The surface this binder covers on the UPF0102 protein C8D92_10115, from Gammaproteobacteria, takes in one face of a helix, a short stretch of strand and the nearby loops. The binder is a 64-residue minibinder that meets it with its first and third helices.

Target: MTQQPREGRRQTGQAAEEAAERYLRRRGLRIVSRNFHCRGGEVDIIGYDEKQLVFVEVRYRGQGSLEGALESVTVRKQQRLIRAASWFLQRHRLWDTPCRFDVLAMTPGRIRRYRAQWIQNAFQVTD

Starting binder: MDEEIFEFILDIAFDALDEQGNSKLKKAFKKKFKKIVKKQSKKYSILYYVSLAAKIVYQLIKKS

Co-folded model of the target and the binder:
């Protein structure tokens, strides 16, 4: 049978997550949770950068634009991230731990499969 | 604090109280959270307010 079951589909889900984790670990993030879910919230990666607890949203964009990755983070996605952070802090009693929200933008690489940009403190509402 | 952010944090805290069978503590939470936020002369990040809210929830449940 010569049927081409489908066109060259990119494996953006698991491969992107694995690349994101490798990138962050090599940059010093101690990952403590992956794909954390709670009622109304989710966060892709949680880890420590030194003593600071970091909630990381991983964004994959096939177009390779940082502005495009940031522009695609909707208010709803931000609320879900904040909700997950709240539940994680409550469940683990970490409310006195300094923490932040980061974005890891993943785009296609020229040499590597992915190019990553780690945007720290990506979600600031006030100071 | 922006009113939308305040209400959003109330929703999160109220859900946490409901999940732990402490719906009766919602008024106490709102009063304490509002009082602390009103005393502040500057704005803080949303994670500061999220952390403050989580701490208040824990403290209220522990005392109840």
């Amino acid at each position: 049978m010569t049927q081409q079951p489908r066109e060259g589909r990119r494996q953006t889900g698991q491969a992107a997550e694995e690349a994101a984790e490798r990138y962050l670990r090599r940059r010093g993030l101690r990952i403590v949770s992956r794909n954390f879910h709670c009622r109304g919230g989710e966060v892709d990666i949680i880890g420590y950068d030194e003593k600071q607890l970091v909630f990381v949203e991983v964004r994959y964009r096939g177009q390779g634009s940082l502005e495009g990755a940031l522009e695609s983070v909707t208010v709803r996605k931000q609320q879900r991230l904040i909700r997950a952070a709240s539940w994680f802090l409550q469940r683990h009693r970490l409310w006195d731990t300094p923490c932040r929200f980061d974005v890891l933008a993943m785009t296609p690489g020229r040499i590597r499969r992915y190019r990553a940009q780690w945007i720290q403190n990506a979600f600031q509402v006030t100071d | 604090m922006d009113e939308e952010i305040f209400e959003f944090i109330l929703d999160i805290a109220f859900d946490a109280l409901d999940e732990q069978g402490n719906s009766k503590l919602k008024k106490a939470f709102k009063k304490k959270f509002k009082k602390i936020v009103k005393k502040q002369s500057k704005k803080y990040s949303i994670l500061y307010y999220v952390s403050l809210a989580a701490k208040i929830v824990y403290q209220l449940i522990k005392k109840s």

Structures here are modelled, and every verdict on binding comes from computation rather than measurement. All mutations are in the binder. Each mutant is made from, and compared with, the running best, which is initially the starting design.

## Mutant 1: Q20F and Y44N

How do Q20F and Y44N affect recognition of the target?

Prediction: Recognition suffers badly. Q20, in helix 1, only grazes target Q90, and loop residue Y44 has no lasting contact. The mutant cannot be placed reliably on the target, and those sparse contacts don't explain why.

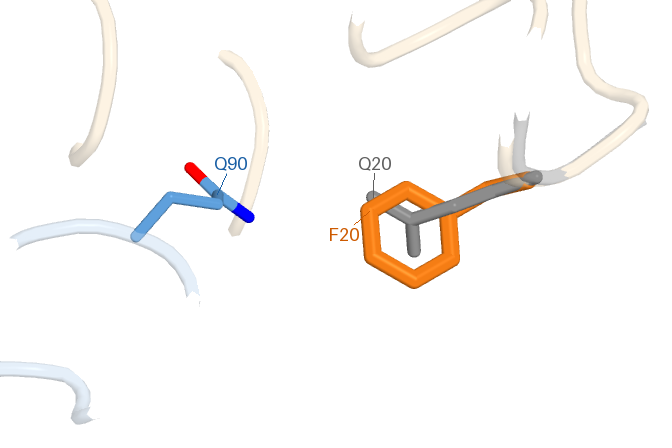
Q20F near target Q90, overlaid on the earlier pose, with the old side chain gray, the new one orange and target residues blue. Each close-up shows one of several predicted models, with close polar atoms joined by dashes; the text follows the consensus of the predictions, so the two can differ.

## Mutant 2: I46L

If you tried I46L, what would you anticipate for binding?

Prediction: A decline. In helix 3, I46 rests against target I82 and V125. Leucine keeps both contacts and adds a backbone-to-backbone hydrogen bond with V125. The contacts don't account for the loss, though isoleucine's branching close to the backbone may fit better.

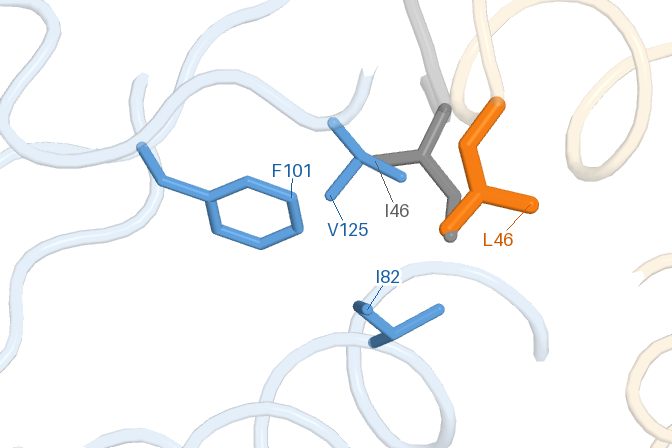
I46L with target I82, F101 and V125.

## Mutant 3: Y58Q

Y58Q would impair recognition. True?

Prediction: True, severely. Y58, in helix 3, lies against target R93 and W95, and with glutamine the binding mode becomes uncertain. An aromatic ring probably offers arginine and tryptophan a broad face that a flexible amide cannot.

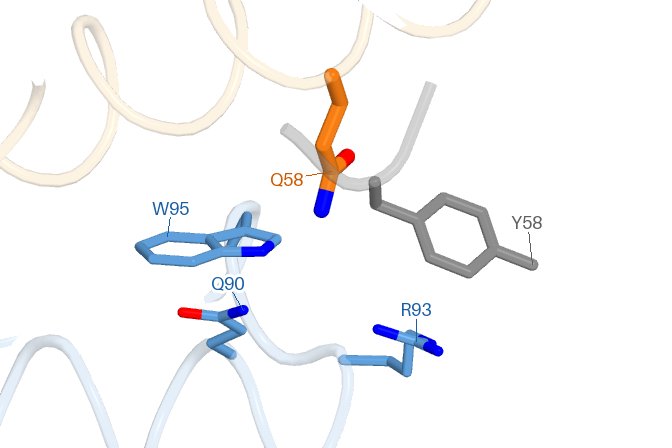
Y58Q with target Q90, R93 and W95.

## Mutant 4: F8M and L47F

What do F8M and L47F do to recognition?

Prediction: Recognition suffers. F8, in helix 1, covers target Q79 and I82, while L47, in helix 3, meets the target strand at C99, R100 and F101. No dependable pose emerges. Either losing one ring or accommodating the other could be responsible.

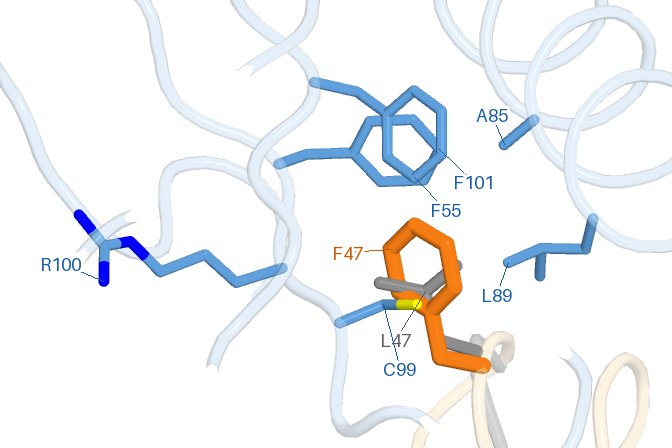
L47F with target L89, C99, R100 and F101.

## Mutant 5: I5M and A16F

What would you expect from I5M with A16F?

Prediction: A large improvement. Both sit in helix 1. M5 gives up isoleucine's contact with target V125. Where A16 merely brushed target W87, F16 lies against both W87 and Q90, plausibly burying surface that a methyl group cannot reach. This mutant becomes the running best.

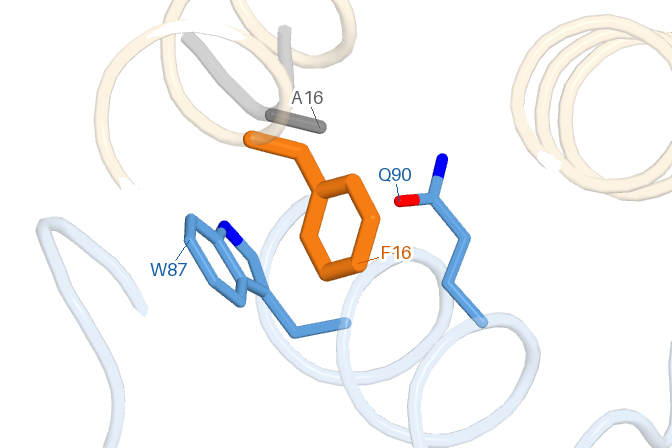
A16F with target W87 and Q90.

## Mutant 6: V50Y

V50Y would weaken recognition. True?

Prediction: True, by a wide margin. V50, in helix 3, faces target S86, and the tyrosine mutant has no trustworthy placement. With the target helix so close, there is probably too little room for a ring.

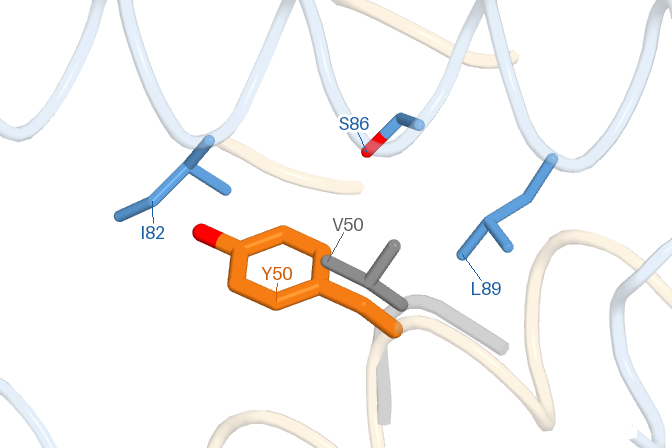
V50Y overlaid on the earlier pose, with target I82, S86 and L89.

## Mutant 7: I46L

How does I46L affect recognition in the current running best?

Prediction: Recognition suffers greatly. I46 now touches only target I82, and so does leucine. With the same partner and the same hydrophobic character, side-chain shape is again the likely difference.

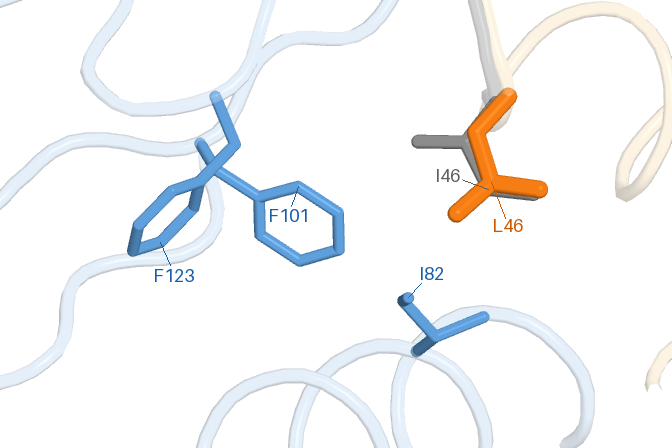
I46L with target I82, F101 and F123.

## Mutant 8: I12Y and A54F

If you tried I12Y and A54F, how would binding fare?

Prediction: A steep decline. I12, in helix 1, leans on target R83, and A54, in helix 3, tucks against target Q90 and W95. With two added rings, the complex cannot be modelled convincingly. Crowding at either site could be the cause.

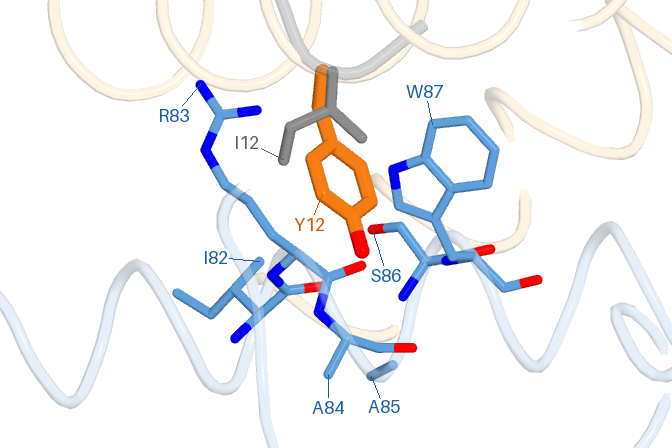
I12Y overlaid on the earlier pose, with target I82, R83, S86 and W87.

## Mutant 9: D15W

D15W would impair recognition. True?

Prediction: True, markedly. D15, in helix 1, touches target R39 and forms a salt bridge with target R83. Tryptophan leaves the pose in doubt, perhaps because its large ring fits poorly where a small polar group met the arginines.

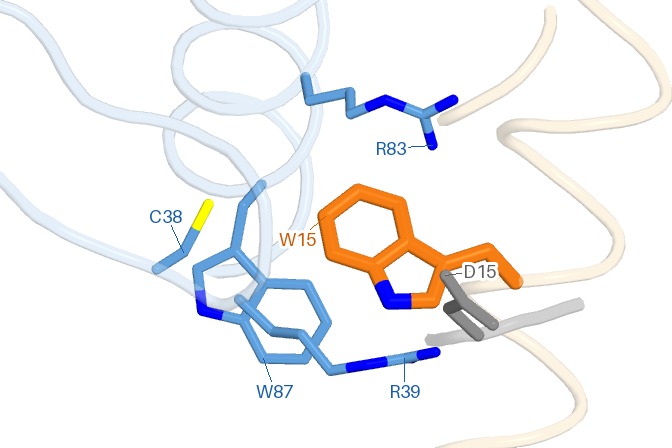
D15W with target R39, R83 and W87.

## Mutant 10: F16A

What happens to recognition with F16A?

Prediction: Recognition falls sharply. Alanine still touches target W87 but loses Q90. Binder A54 also slips off target W95, and a regained salt bridge from binder E19 to target R39 does not compensate. Since M5 stays in place, this reversal isolates the value of F16.

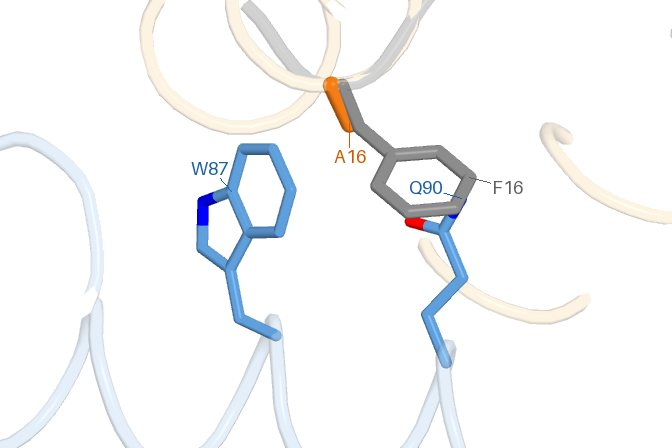
F16A with target W87 and Q90.

## Mutant 11: S51K

What would you anticipate from S51K?

Prediction: An improvement. S51, in helix 3, touches target W95. Lysine keeps that contact and reaches the backbone of target T97 with a hydrogen bond. Its long chain and hydrogen-donating tip seem well suited to this loop, and the mutant becomes the running best.

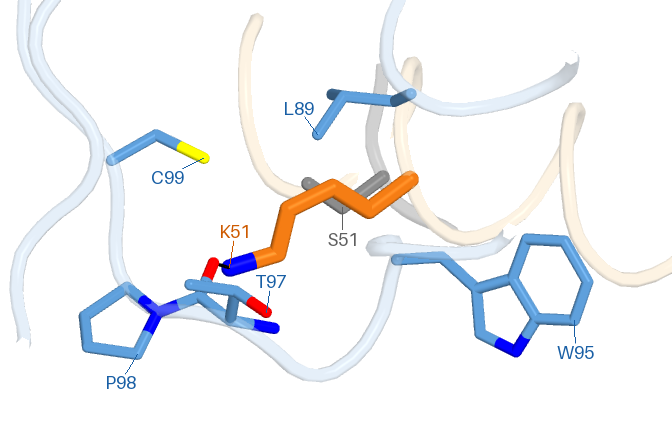
S51K with target W95, T97, P98 and C99.

## Mutant 12: I12V and K55R

I12V with K55R would hurt recognition. True?

Prediction: True. The shorter V12 still meets target R83. In helix 3, R55 keeps lysine's contact with target W95 and adds a salt bridge to target D96. Elsewhere, binder D11 pairs with R83, while binder S45 loses target V125. Reduced packing may outweigh the new charge pairs, but neither mutation is tested alone.

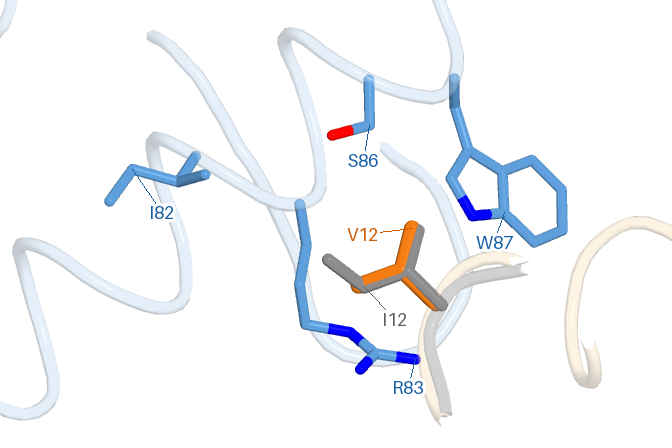
I12V with target I82, R83, S86 and W87.

## Mutant 13: M5T

How does M5T affect recognition?

Prediction: Recognition looks essentially the same. Neither methionine nor threonine holds a steady target contact, which suggests position 5 contributes little. Binder D11 gains target R83 and binder S45 loses target V125. The running best keeps M5.

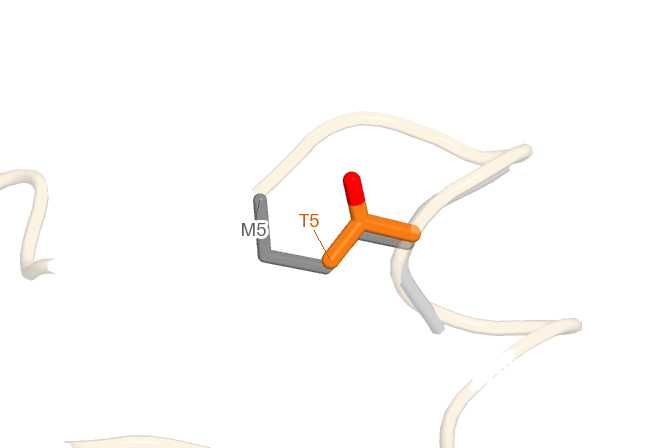
M5T, with no target residue close enough to draw.

## Mutant 14: K43I and A54V

If you tried K43I and A54V, what would you expect?

Prediction: A decline. Loop position 43 makes no stable target contact with either side chain. V54 keeps alanine's partners, target Q90 and W95, and adds S86. Binder F16 also gains S86 and binder Y58 hydrogen-bonds to target R93, but binder D15 and S45 lose packing contacts. Valine may nudge the binder out of position, although K43I could also contribute.

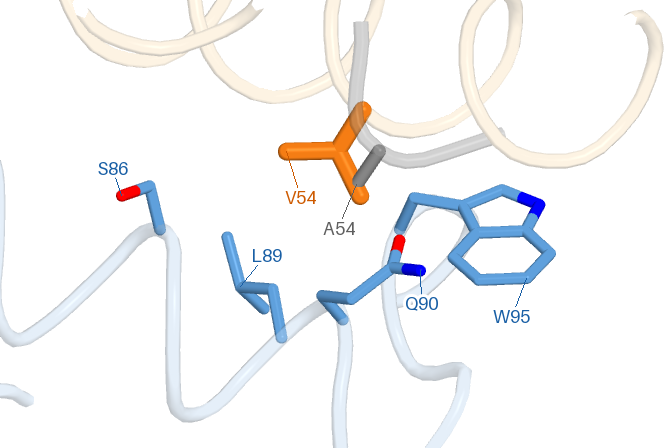
A54V with target S86, L89, Q90 and W95.

## Mutant 15: V50L and A54L

V50L with A54L would impair recognition. True?

Prediction: True, strongly. L50 meets target S86 as valine did, but L54 trades target Q90 and W95 for S86 and L89. Several contacts shift elsewhere too. The two residues lie one helical turn apart, so enlarging both may keep helix 3 from seating properly.

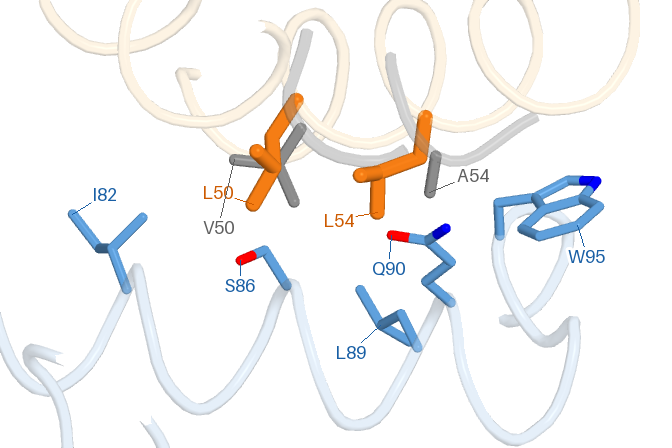
V50L and A54L with target I82, S86, L89, Q90 and W95.

## Mutant 16: D15W and V50T

What do D15W and V50T do to recognition?

Prediction: Recognition suffers heavily. In the running best, D15 forms salt bridges with target R39 and R83, and V50 contacts target S86. The mutant's placement is unresolved. D15W was already damaging alone, so this says little about threonine at position 50.

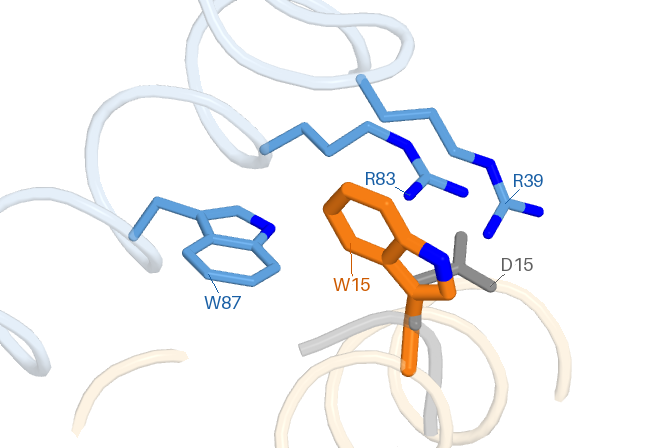
D15W with target R39, R83 and W87.

## Mutant 17: K51M

What would you anticipate from K51M?

Prediction: A large decline. Methionine keeps target W95 and spreads over D96, T97 and C99, but cannot donate lysine's hydrogen bond to the T97 backbone. Binder A54 loses W95 as well. Lysine's charged tip apparently matters more than extra nonpolar contact.

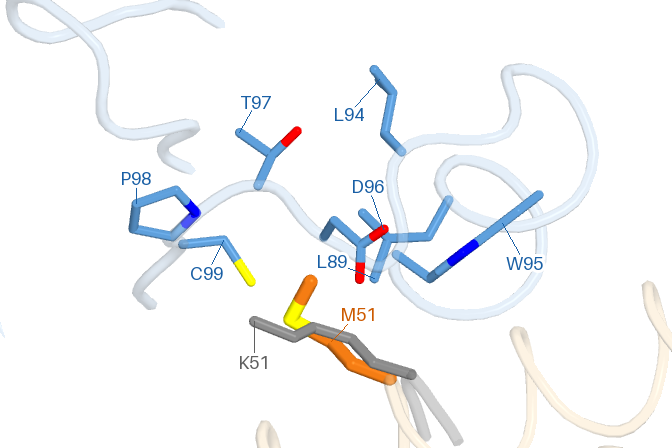
K51M with target W95, D96, T97 and C99.

## Mutant 18: D15N and I46T

D15N with I46T would impair recognition. True?

Prediction: Not true; recognition stays steady. N15 still touches target R39 but loses both salt bridges, while binder D11 picks up one with target R83, perhaps compensating. T46 keeps the contact with target I82 and, like isoleucine, branches near the backbone. Shape may count for more than charge or hydrophobicity at these sites, though opposing effects could cancel. The running best is unchanged.

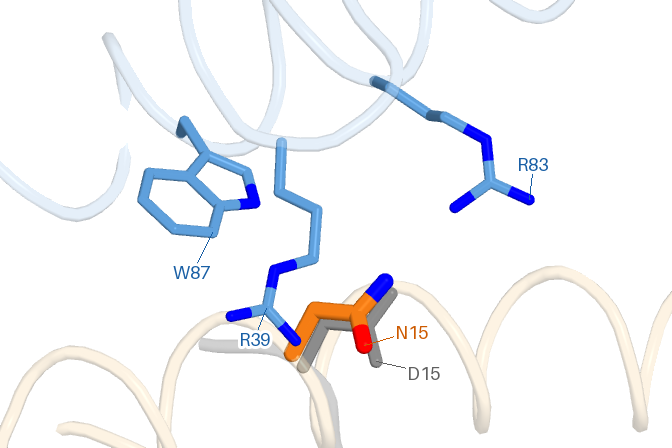
D15N with target R39, R83 and W87.

## The resulting design

The overall best is mutant 11, carrying I5M, A16F and S51K. It is predicted to bind far better than the starting design, and its interface is modelled with confidence.

Final binder: MDEEMFEFILDIAFDFLDEQGNSKLKKAFKKKFKKIVKKQSKKYSILYYVKLAAKIVYQLIKKS

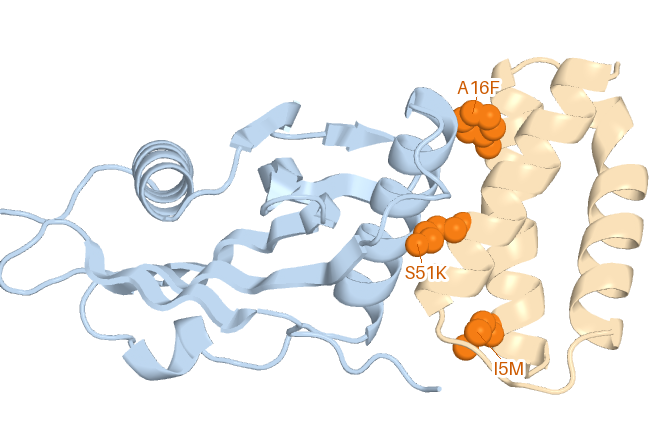
The final complex, with the target pale blue, the binder pale orange and side chains that differ from the start as orange spheres.

## What this target wants

The predictions favor aromatic rings at binder position 16, against target W87 and Q90, and at 58, against target R93 and W95. At 51 they favor lysine, which can hydrogen-bond to the target's T97 backbone.

Between these anchors, the models prefer a compact valine at 50 and alanine at 54, although 54 only ever changes alongside another mutation. Position 46 seems to need early branching against target I82, and position 15 a small polar residue beside target R39 and R83. Binder F8, I12 and L47 round out the interface and look worth keeping, again on evidence from paired mutations. Position 5 appears tolerant.

The predictions argue against tryptophan at 15, leucine at 46, methionine at 51 and added bulk at 50 or 54. On this surface, a new contact seems to help only when the surrounding fit survives.